# Side-chain swaps in a nanobody against glycine cleavage system H protein

The starting design is a 112-residue nanobody (VHH) set against helices and neighboring loops of the glycine cleavage system H protein from Capnocytophaga. All structures and binding outcomes here are predictions from a modeled interface, not measurements.

Target sequence: MFFPKDLRYTPEHLWVRQEGEVYYAGITDFAQEQLSDIVYVEVETEGQTLEKDQIFGTIEAVKTLSDLYMPLSAEIVAFNKELVRKPEQINKIPYQAWILQIKPTQIEQWDTLLTAEAYQAIINANND

Starting design: EVQLVESGGGLVQAGGSLRLSCVASGITISGGLMAWYRQPPGNERDWVATIWGNINPVADSVKGRFTVSRDNAKNTLYLQMNSLEPEDTATYYCWDYRAAIWGQGTLVTVSS

Modelled complex:
């Protein structure tokens, strides 16, 4: 299972990628594997500013429905419209199939997200 | 005001031991996701150890030598460092995920 080192992670299994002043967020390879086939992603918070750990949407898989939590306090600039038609892209290419494009409102939070090594260690320690 | 304050750093000879403390105020640390990181001189901050519930993984470079623990009654996170090596020289930082904060750091210098 792969965890790119240029990303930051949350214990709720989101990744965040910085691209200049714009950031992207999605779910990790671990999360999509645990959920299995994803059939729907609901984000009705586009254009809103939410705080870290607030729920911004839901993701529905064949077996379960899960809440999606803001990885950073941020304005939600865009929801990835490709996921309306092709939600399975999250299963196939989780680190390219971003869910949110965001602009952080408290950029210092970036440095407090999990590094890839720290995230991997948590995943490995919980693996039974 | 939420704060993490590290202490217990200092100068120690190789092979020695130190215990670092991180006292939290303004938050309760019981059961929360916390970690130790370190920043060697002139380098980036590296993950050292995490504690969350009953898991407490450490980085490969310190496995068998460092142990993270927590005393909920004292609202304090600890890092026990044994068999210290010169490469362990760094400023050590306490980190809390929920509060999204770092401590100010405590310097550990390991001499040959």
């Amino acid at each position: 299972m792969f965890f790119p080192k240029d990303l930051r992670y949350t214990p709720e299994h989101l990744w965040v990628r910085q691209e200049g002043e714009v950031y992207y967020a999605g779910i990790t390879d671990f999360a999509q594997e645990q959920l299995s086939d994803i059939v729907y992603v609901e984000v009705e918070t586009e254009g809103q500013t939410l705080e870290k750990d607030q729920i911004f949407g839901t993701i529905e898989a064949v077996k379960t429905l899960s809440d999606l939590y803001m990885p950073l306090s941020a304005e939600i600039v865009a929801f990835n419209k490709e996921l309306v038609r092709k939600p399975e892209q999250i299963n196939k290419i989780p680190y390219q199939a971003w869910i949110l494009q965001i602009k952080p409102t408290q950029i210092e939070q970036w440095d407090t997200l999990l590094t890839a090594e720290a995230y991997q260690a948590i995943i490995n320690a919980n693996n039974d | 005001e939420v704060q993490l304050v590290e202490s217990g750093g200092g100068l120690v000879q190789a092979g020695g031991s130190l215990r670092l403390s991180c006292v939290a105020s303004g938050i309760t640390i019981s059961g929360g996701l916390m970690a130790w990181y370190r920043q060697p001189p002139g380098n980036e901050r590296d993950w050292v150890a995490t504690i969350w519930g009953n898991i407490n993984p450490v980085a490969d470079s310190v496995k068998g030598r460092f142990t993270v623990s927590r005393d909920n009654a004292k609202n304090t996170l600890y890092l026990q460092m044994n068999s210290l090596e010169p490469e362990d020289t760094a400023t050590y930082y306490c980190w809390d995920y929920r509060a999204a904060i770092w401590g100010q750091g405590t310097l550990v210098t390991v001499s040959s």

Numbering runs sequentially along each chain and follows no antibody scheme. Binder Leu33 in CDR1 and Trp52 in CDR2 both rest on target Pro11 and Ile122. Binder Trp47, Thr50, Ile55 and Pro57 line the target helix that carries Glu117, Ala118, Ala121, Ile122 and Ala125. CDR3 residues Trp95, Tyr97 and Ala100 cover target Pro11, Lys52, Thr112 and Leu114. Binder Trp95 and framework Trp102 hydrogen-bond to the backbones of target Thr112 and Asp111, respectively.

Each design is compared with the parent sequence, meaning the best one so far.

## Y97Q

Binder Tyr97 lies against target Pro11 and Lys52. Replacing it with glutamine probably makes a much worse binder. The design has no reliable modeled pose. Glutamine lacks a ring to lay against proline and the lysine's hydrocarbon stem, which may explain the loss.

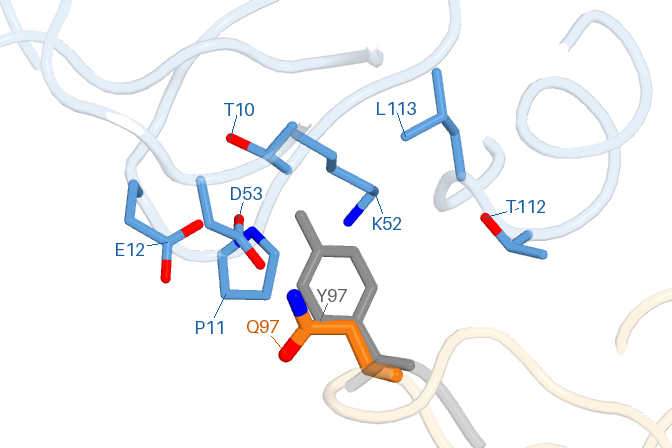
Y97Q near target Pro11 and Lys52, with the old side chain gray, the new one orange and target residues blue. Each close-up shows one of several predicted models, with close polar atoms joined by dashes; the text goes by what most predictions agree on, which may be fewer bonds.

## A59R+Y97W

Binder Ala59 in CDR2 only grazes target Glu117, while Tyr97 meets target Pro11 and Lys52. With arginine and tryptophan in their places, the design is predicted to bind tighter, and it becomes the parent sequence.

Arg59 forms a salt bridge with Glu117. Trp97 keeps the tyrosine's contacts, adds target Thr10 and Leu113, and makes a backbone hydrogen bond with Lys52. Charge pairing and a broader ring could both help, but this design cannot separate them.

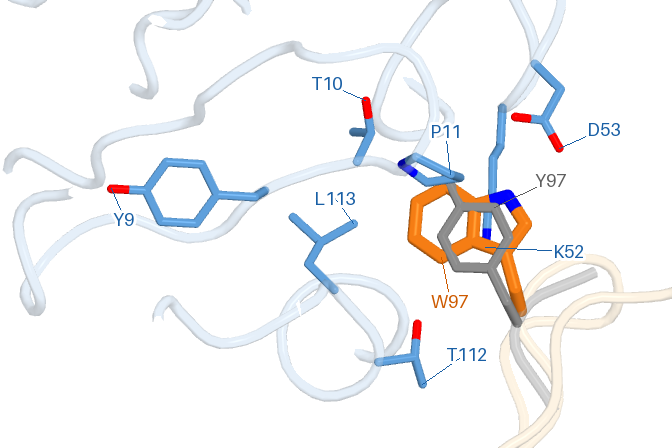
Y97W among target Thr10, Pro11, Lys52 and Leu113.

## W97L+R98Y

Binder Trp97 spans target Thr10, Pro11, Lys52 and Leu113, and Arg98 just brushes Lys52. When leucine and tyrosine are introduced, predicted binding is greatly weakened. No dependable pose emerges. Leucine may be too small to replace the indole ring, though Tyr98 could also be responsible.

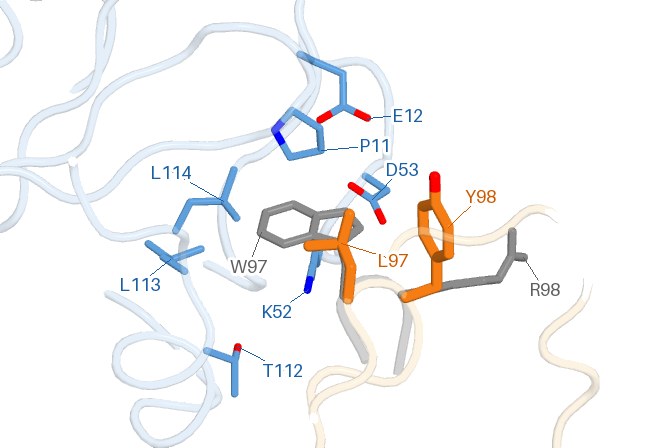
W97L+R98Y laid onto the parent's pose, near target Pro11, Lys52 and Leu113.

## L33I+R59M

Binder Leu33 contacts target Pro11 and Ile122, and Arg59 pairs with target Glu117. Swapping in isoleucine and methionine appears strongly unfavorable to modeled binding. The binder's placement becomes uncertain. Isoleucine branches closer to the backbone than leucine and methionine has no charge, so either swap could be involved.

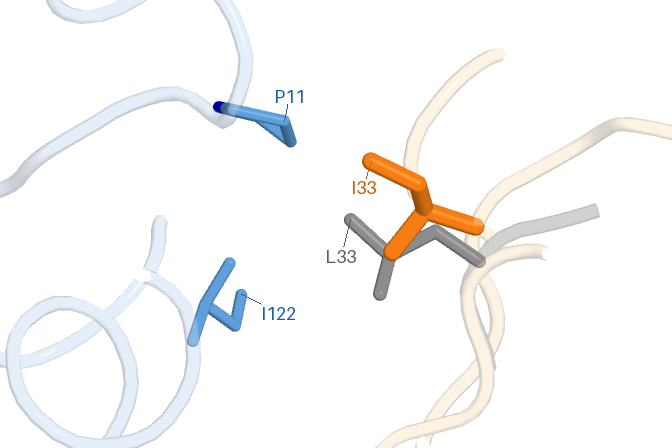
L33I beside target Pro11 and Ile122.

## W52L

Binder Trp52 rests on target Pro11 and Ile122. Leucine here probably gives a far poorer binder. Leu52 holds no consistent contact with the target, suggesting that in this parent the shorter side chain leaves the patch less well covered.

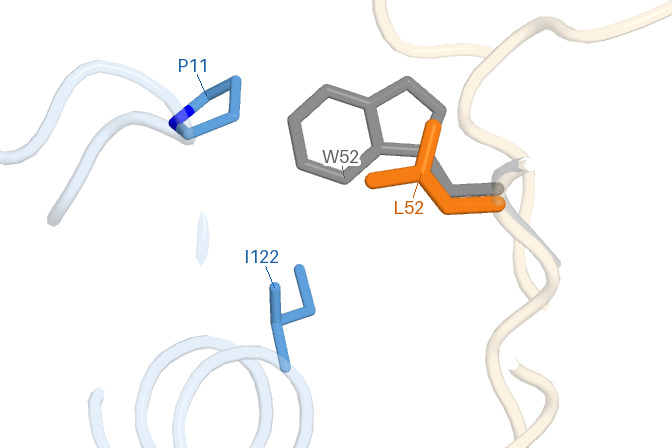
W52L beside target Pro11 and Ile122.

## R59M

This design changes only binder Arg59, the salt-bridge partner of target Glu117. Against the parent sequence, it is expected to bind much more weakly. Met59 scarcely reaches the glutamate. Methionine is long and flexible like arginine, so the charged tip is probably what matters. This swap could also account for the L33I+R59M result, leaving the effect of Ile33 unknown.

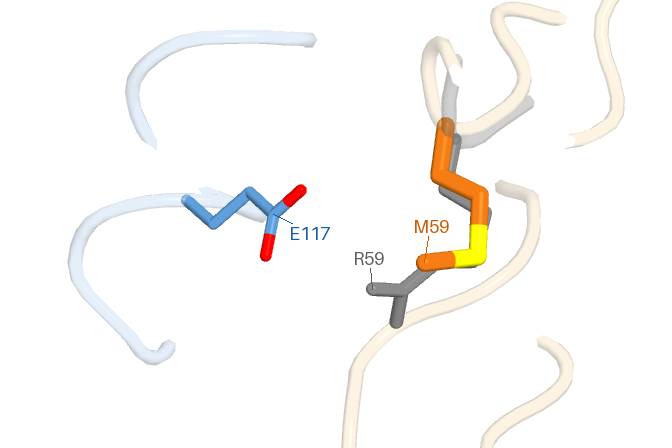
R59M opposite target Glu117.

## L33F+I55H

Binder Leu33 sits on target Pro11 and Ile122, and Ile55 on target Ile122 and Ala125. With phenylalanine and histidine substituted, computed binding drops sharply. There is no trustworthy pose to inspect. The phenyl ring may crowd its site, or polar histidine may suit the nonpolar helix face poorly.

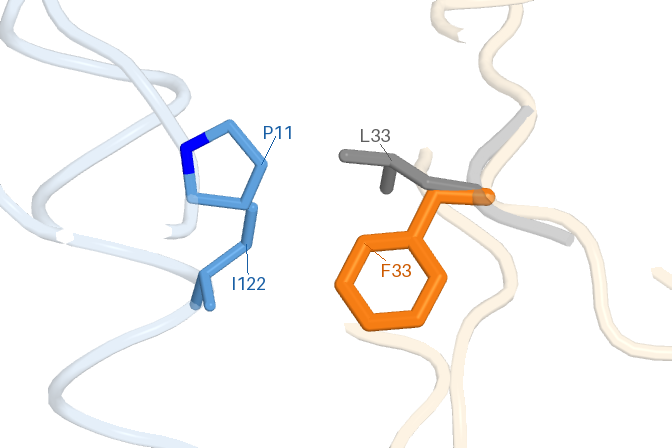
L33F laid onto the parent's pose, beside target Pro11 and Ile122.

## A100G

Binder Ala100 in CDR3 sets its methyl group against target Thr112. Removing that group seems unfavorable to predicted binding. Gly100 makes only glancing contact with target Lys52 and Thr112. The methyl probably fills a small space, and glycine may also loosen the loop.

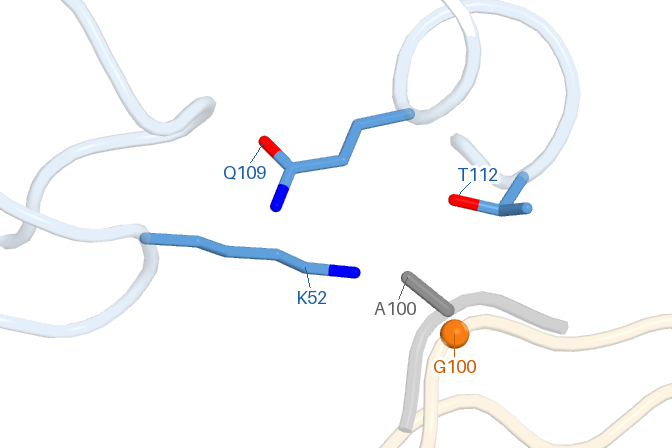
A100G near target Lys52, Gln109 and Thr112.

## P57D

Binder Pro57 in CDR2 lies on target Ala121 and Ala125. Aspartate here probably makes a much weaker binder. The model finds no convincing arrangement. Two alanine side chains offer a carboxylate no partner, and the swap also removes proline's restraint on the backbone.

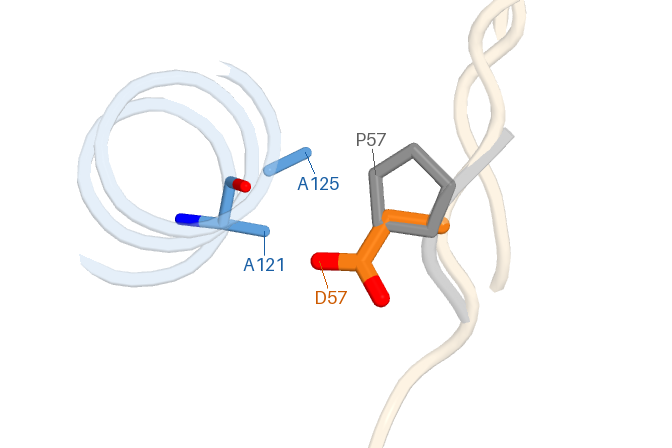
P57D laid onto the parent's pose, opposite target Ala121 and Ala125.

## P57T

Threonine now replaces binder Pro57 over the same two target alanines. This design is predicted to bind far more weakly than the parent sequence. Thr57 keeps Ala121 but loses Ala125, and binder Ile55 loses target Ile122. Since a neutral replacement also fares badly, proline's shape and rigidity probably help hold CDR2 along the helix.

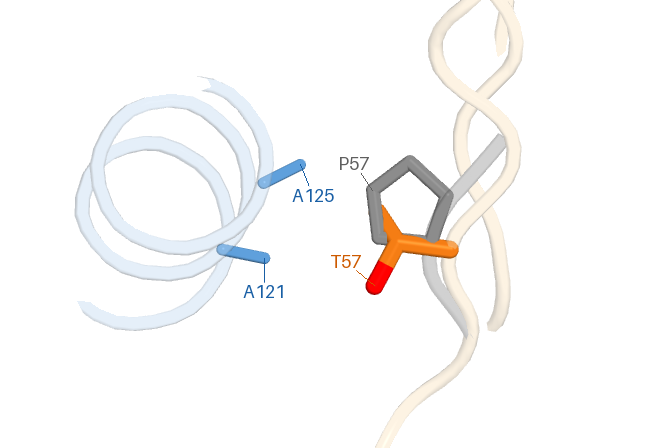
P57T opposite target Ala121 and Ala125.

## W97D+A100S

Binder Trp97 covers target Thr10, Pro11, Lys52 and Leu113, while Ala100 touches target Thr112. When aspartate and serine take their places, expected binding is severely weakened. No reliable pose results. Both swaps add polarity where nonpolar groups made contact, and their effects cannot be told apart here.

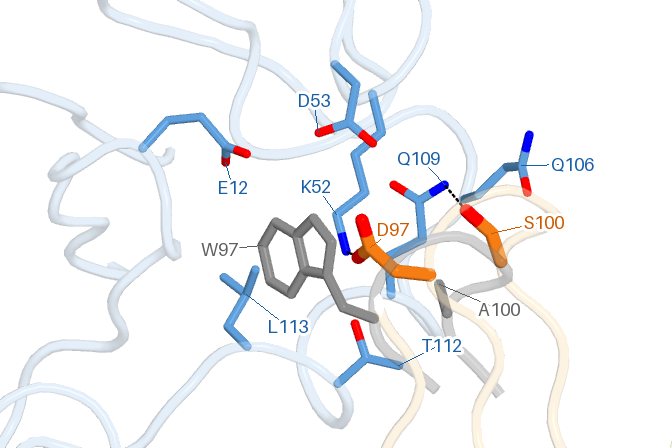
W97D+A100S near target Lys52, Asp53, Thr112 and Leu113.

## A100Y

Tyrosine replaces binder Ala100, which abuts target Thr112. The swap appears highly unfavorable to predicted binding, and the pose becomes uncertain. Taken with the glycine result, this suggests a space that suits a methyl group but cannot take a ring.

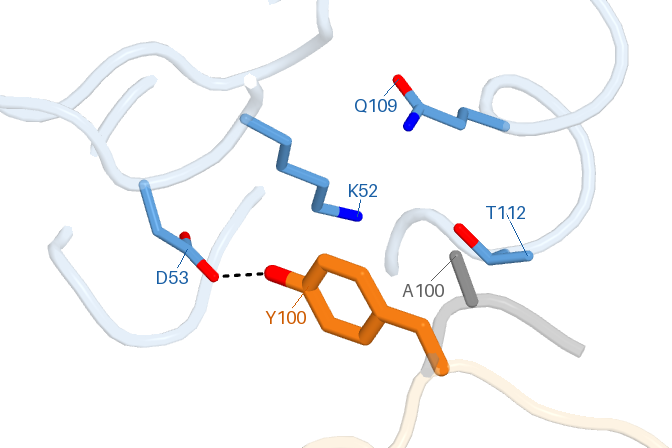
A100Y near target Lys52, Asp53, Gln109 and Thr112.

## W97D

Aspartate alone replaces binder Trp97 at target Thr10, Pro11, Lys52 and Leu113. The result is probably a much worse binder, again without a dependable pose. Any attraction to Lys52 apparently fails to make up for the missing ring. This swap is enough to account for the W97D+A100S result, so Ser100 cannot be judged.

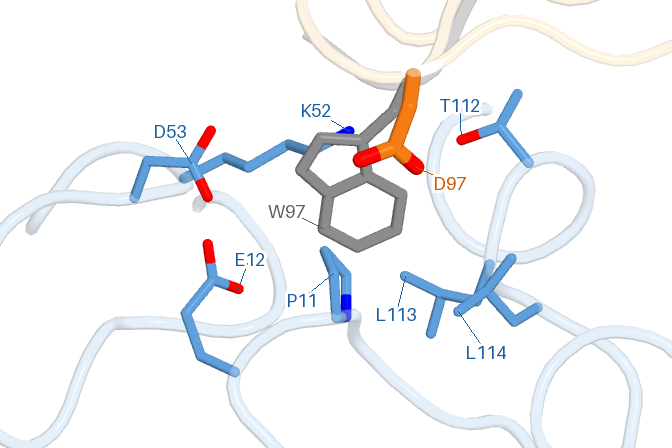
W97D laid onto the parent's pose, near target Pro11, Lys52 and Leu113.

## T50F

Binder Thr50 in CDR2 touches only target Ile122. With phenylalanine there, the design is predicted to bind tighter and becomes the parent sequence, keeping Arg59 and Trp97.

Phe50 reaches target Leu114 and Ala118 as well as Ile122, probably filling a hydrophobic patch that threonine leaves partly open. Three other contacts lapse: binder Trp47 with target Glu117, Ile55 with Ile122, and Pro57 with Ala121. The ring's fit appears to outweigh them.

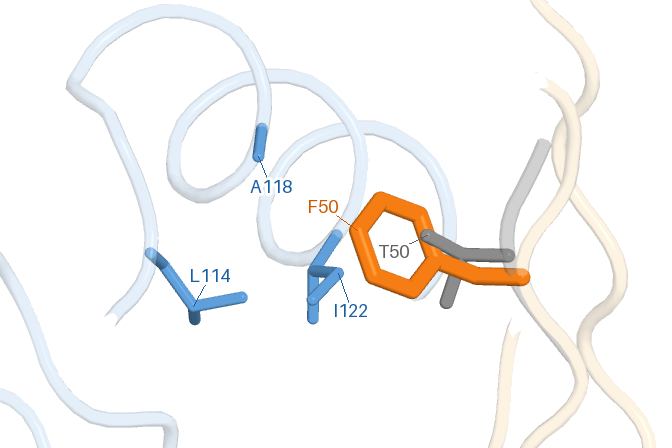
T50F against target Leu114, Ala118 and Ile122.

## F50G+R98K

Binder Phe50 covers target Leu114, Ala118 and Ile122, and Arg98 skims target Lys52 and Asp53. When glycine and lysine are introduced, modeled binding is weakened.

Gly50 has no lasting target contact, and Lys98 only brushes Lys52. Binder Trp47 picks up Leu114 and Ile122, and Pro57 regains target Ala121, which may partly compensate. Loss of the ring is the likelier cause, although neither swap is isolated.

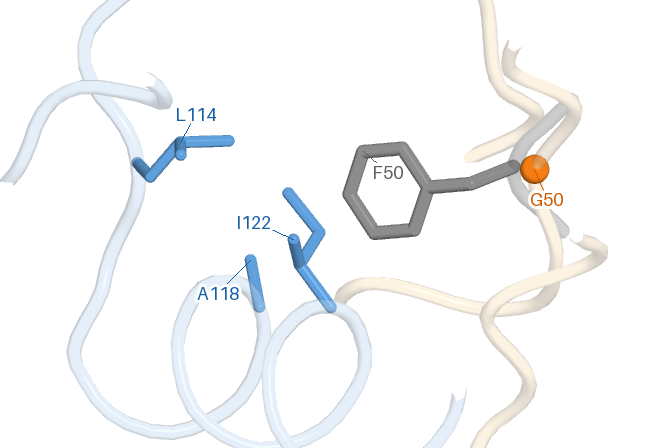
F50G opposite target Leu114, Ala118 and Ile122.

## I55T+W95Y

In this parent, binder Ile55 lies on target Ala125 and Asn126. Binder Trp95 contacts target Thr112 and Leu114 and hydrogen-bonds to the Thr112 backbone. Threonine and tyrosine together seem very unfavorable to predicted binding. The binder has no well-defined placement. Tyrosine may not reproduce the indole's hydrogen-bond geometry, and threonine offers less nonpolar surface, so either could contribute.

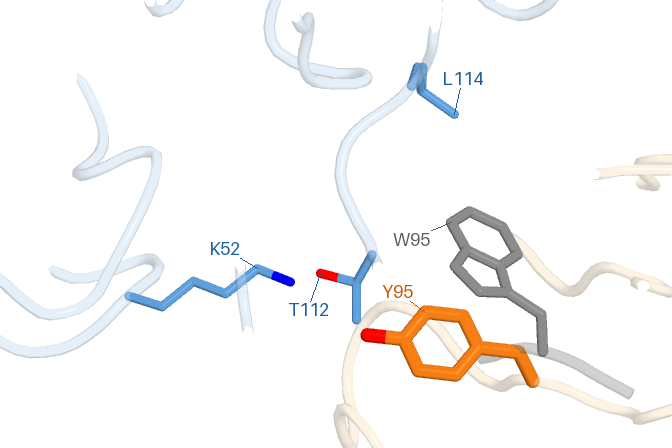
W95Y near target Lys52, Thr112 and Leu114.

## W97R

Arginine replaces binder Trp97 at target Thr10, Pro11, Lys52 and Leu113. This is probably a far worse binder, and no credible pose is found. Arginine is large, but it lacks a broad nonpolar face and would bring positive charge near Lys52. With neutral, acidic and basic replacements all faring badly, the missing aromatic ring is the simplest shared explanation.

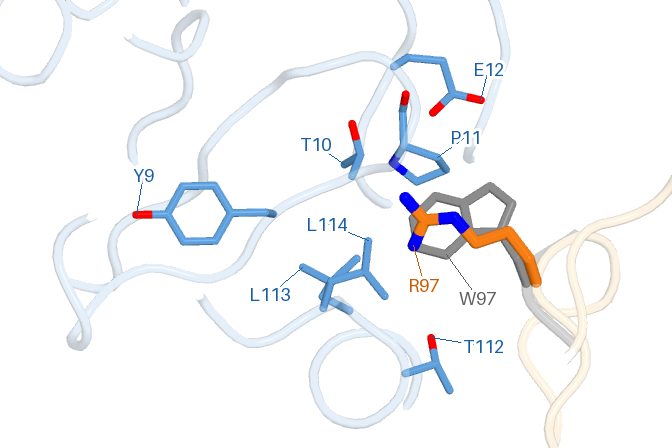
W97R near target Thr10, Pro11 and Leu113.

## W52D

Binder Trp52, still on target Pro11 and Ile122, is swapped for aspartate. The design and the parent sequence are predicted to bind about equally, and the parent is retained.

Asp52 makes no consistent target contact. Meanwhile binder Pro57 regains target Ala121, and binder Trp102 regains its hydrogen bond to the target Asp111 backbone. The contacts do not readily explain why leucine is costly and aspartate is not. The parents differ, so Phe50 may make Trp52 less necessary, but this is untested.

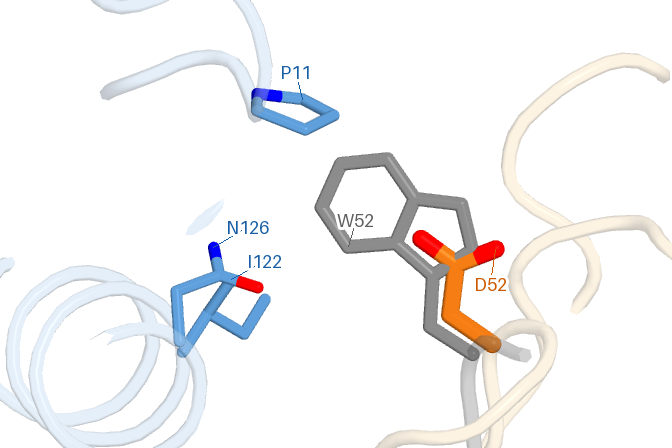
W52D near target Pro11, Ile122 and Asn126.

## The final design

The best design carries T50F+A59R+Y97W. It is predicted to bind far better than the starting design, and its interface is modeled with confidence.

Final design: EVQLVESGGGLVQAGGSLRLSCVASGITISGGLMAWYRQPPGNERDWVAFIWGNINPVRDSVKGRFTVSRDNAKNTLYLQMNSLEPEDTATYYCWDWRAAIWGQGTLVTVSS

Two details call for caution. The Arg59 salt bridge is not among the final model's contacts, so its support comes from the earlier parent. Binder framework Asp46 also lies close to target Glu117, a possible repulsion that no design tests.

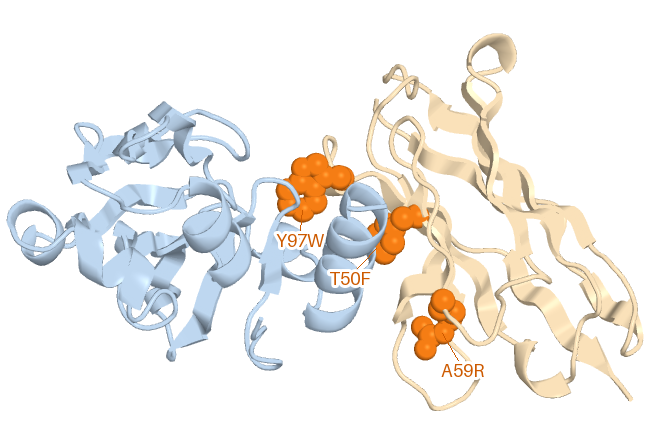
The final complex, with the target pale blue, the binder pale orange and the side chains changed from the start as orange spheres.

## What the target wants from a binder

The predictions favor aromatic rings on two patches. Binder position 97 does best with tryptophan over target Thr10, Pro11, Lys52 and Leu113, while glutamine, aspartate and arginine are costly. Position 50 favors phenylalanine over target Leu114, Ala118 and Ile122.

Around these rings, the predictions favor proline at binder position 57 against the target helix, rather than aspartate or threonine. They favor alanine at 100 beside target Thr112, where glycine seems too small and tyrosine too large. At 59, arginine is preferred to uncharged methionine, probably because of target Glu117.

Binder Leu33, Ile55 and Trp95 also carry contacts and are reasonable to keep, though each is changed only alongside another swap. Binder Trp47 and Trp102 touch the target but are never varied. Binder Trp52 is ambiguous, since its replacement is costly in one parent and neutral in another. Overall, the modeled interface favors closely fitted nonpolar side chains, and it generally disfavors trading them for polar groups or overfilling a small site.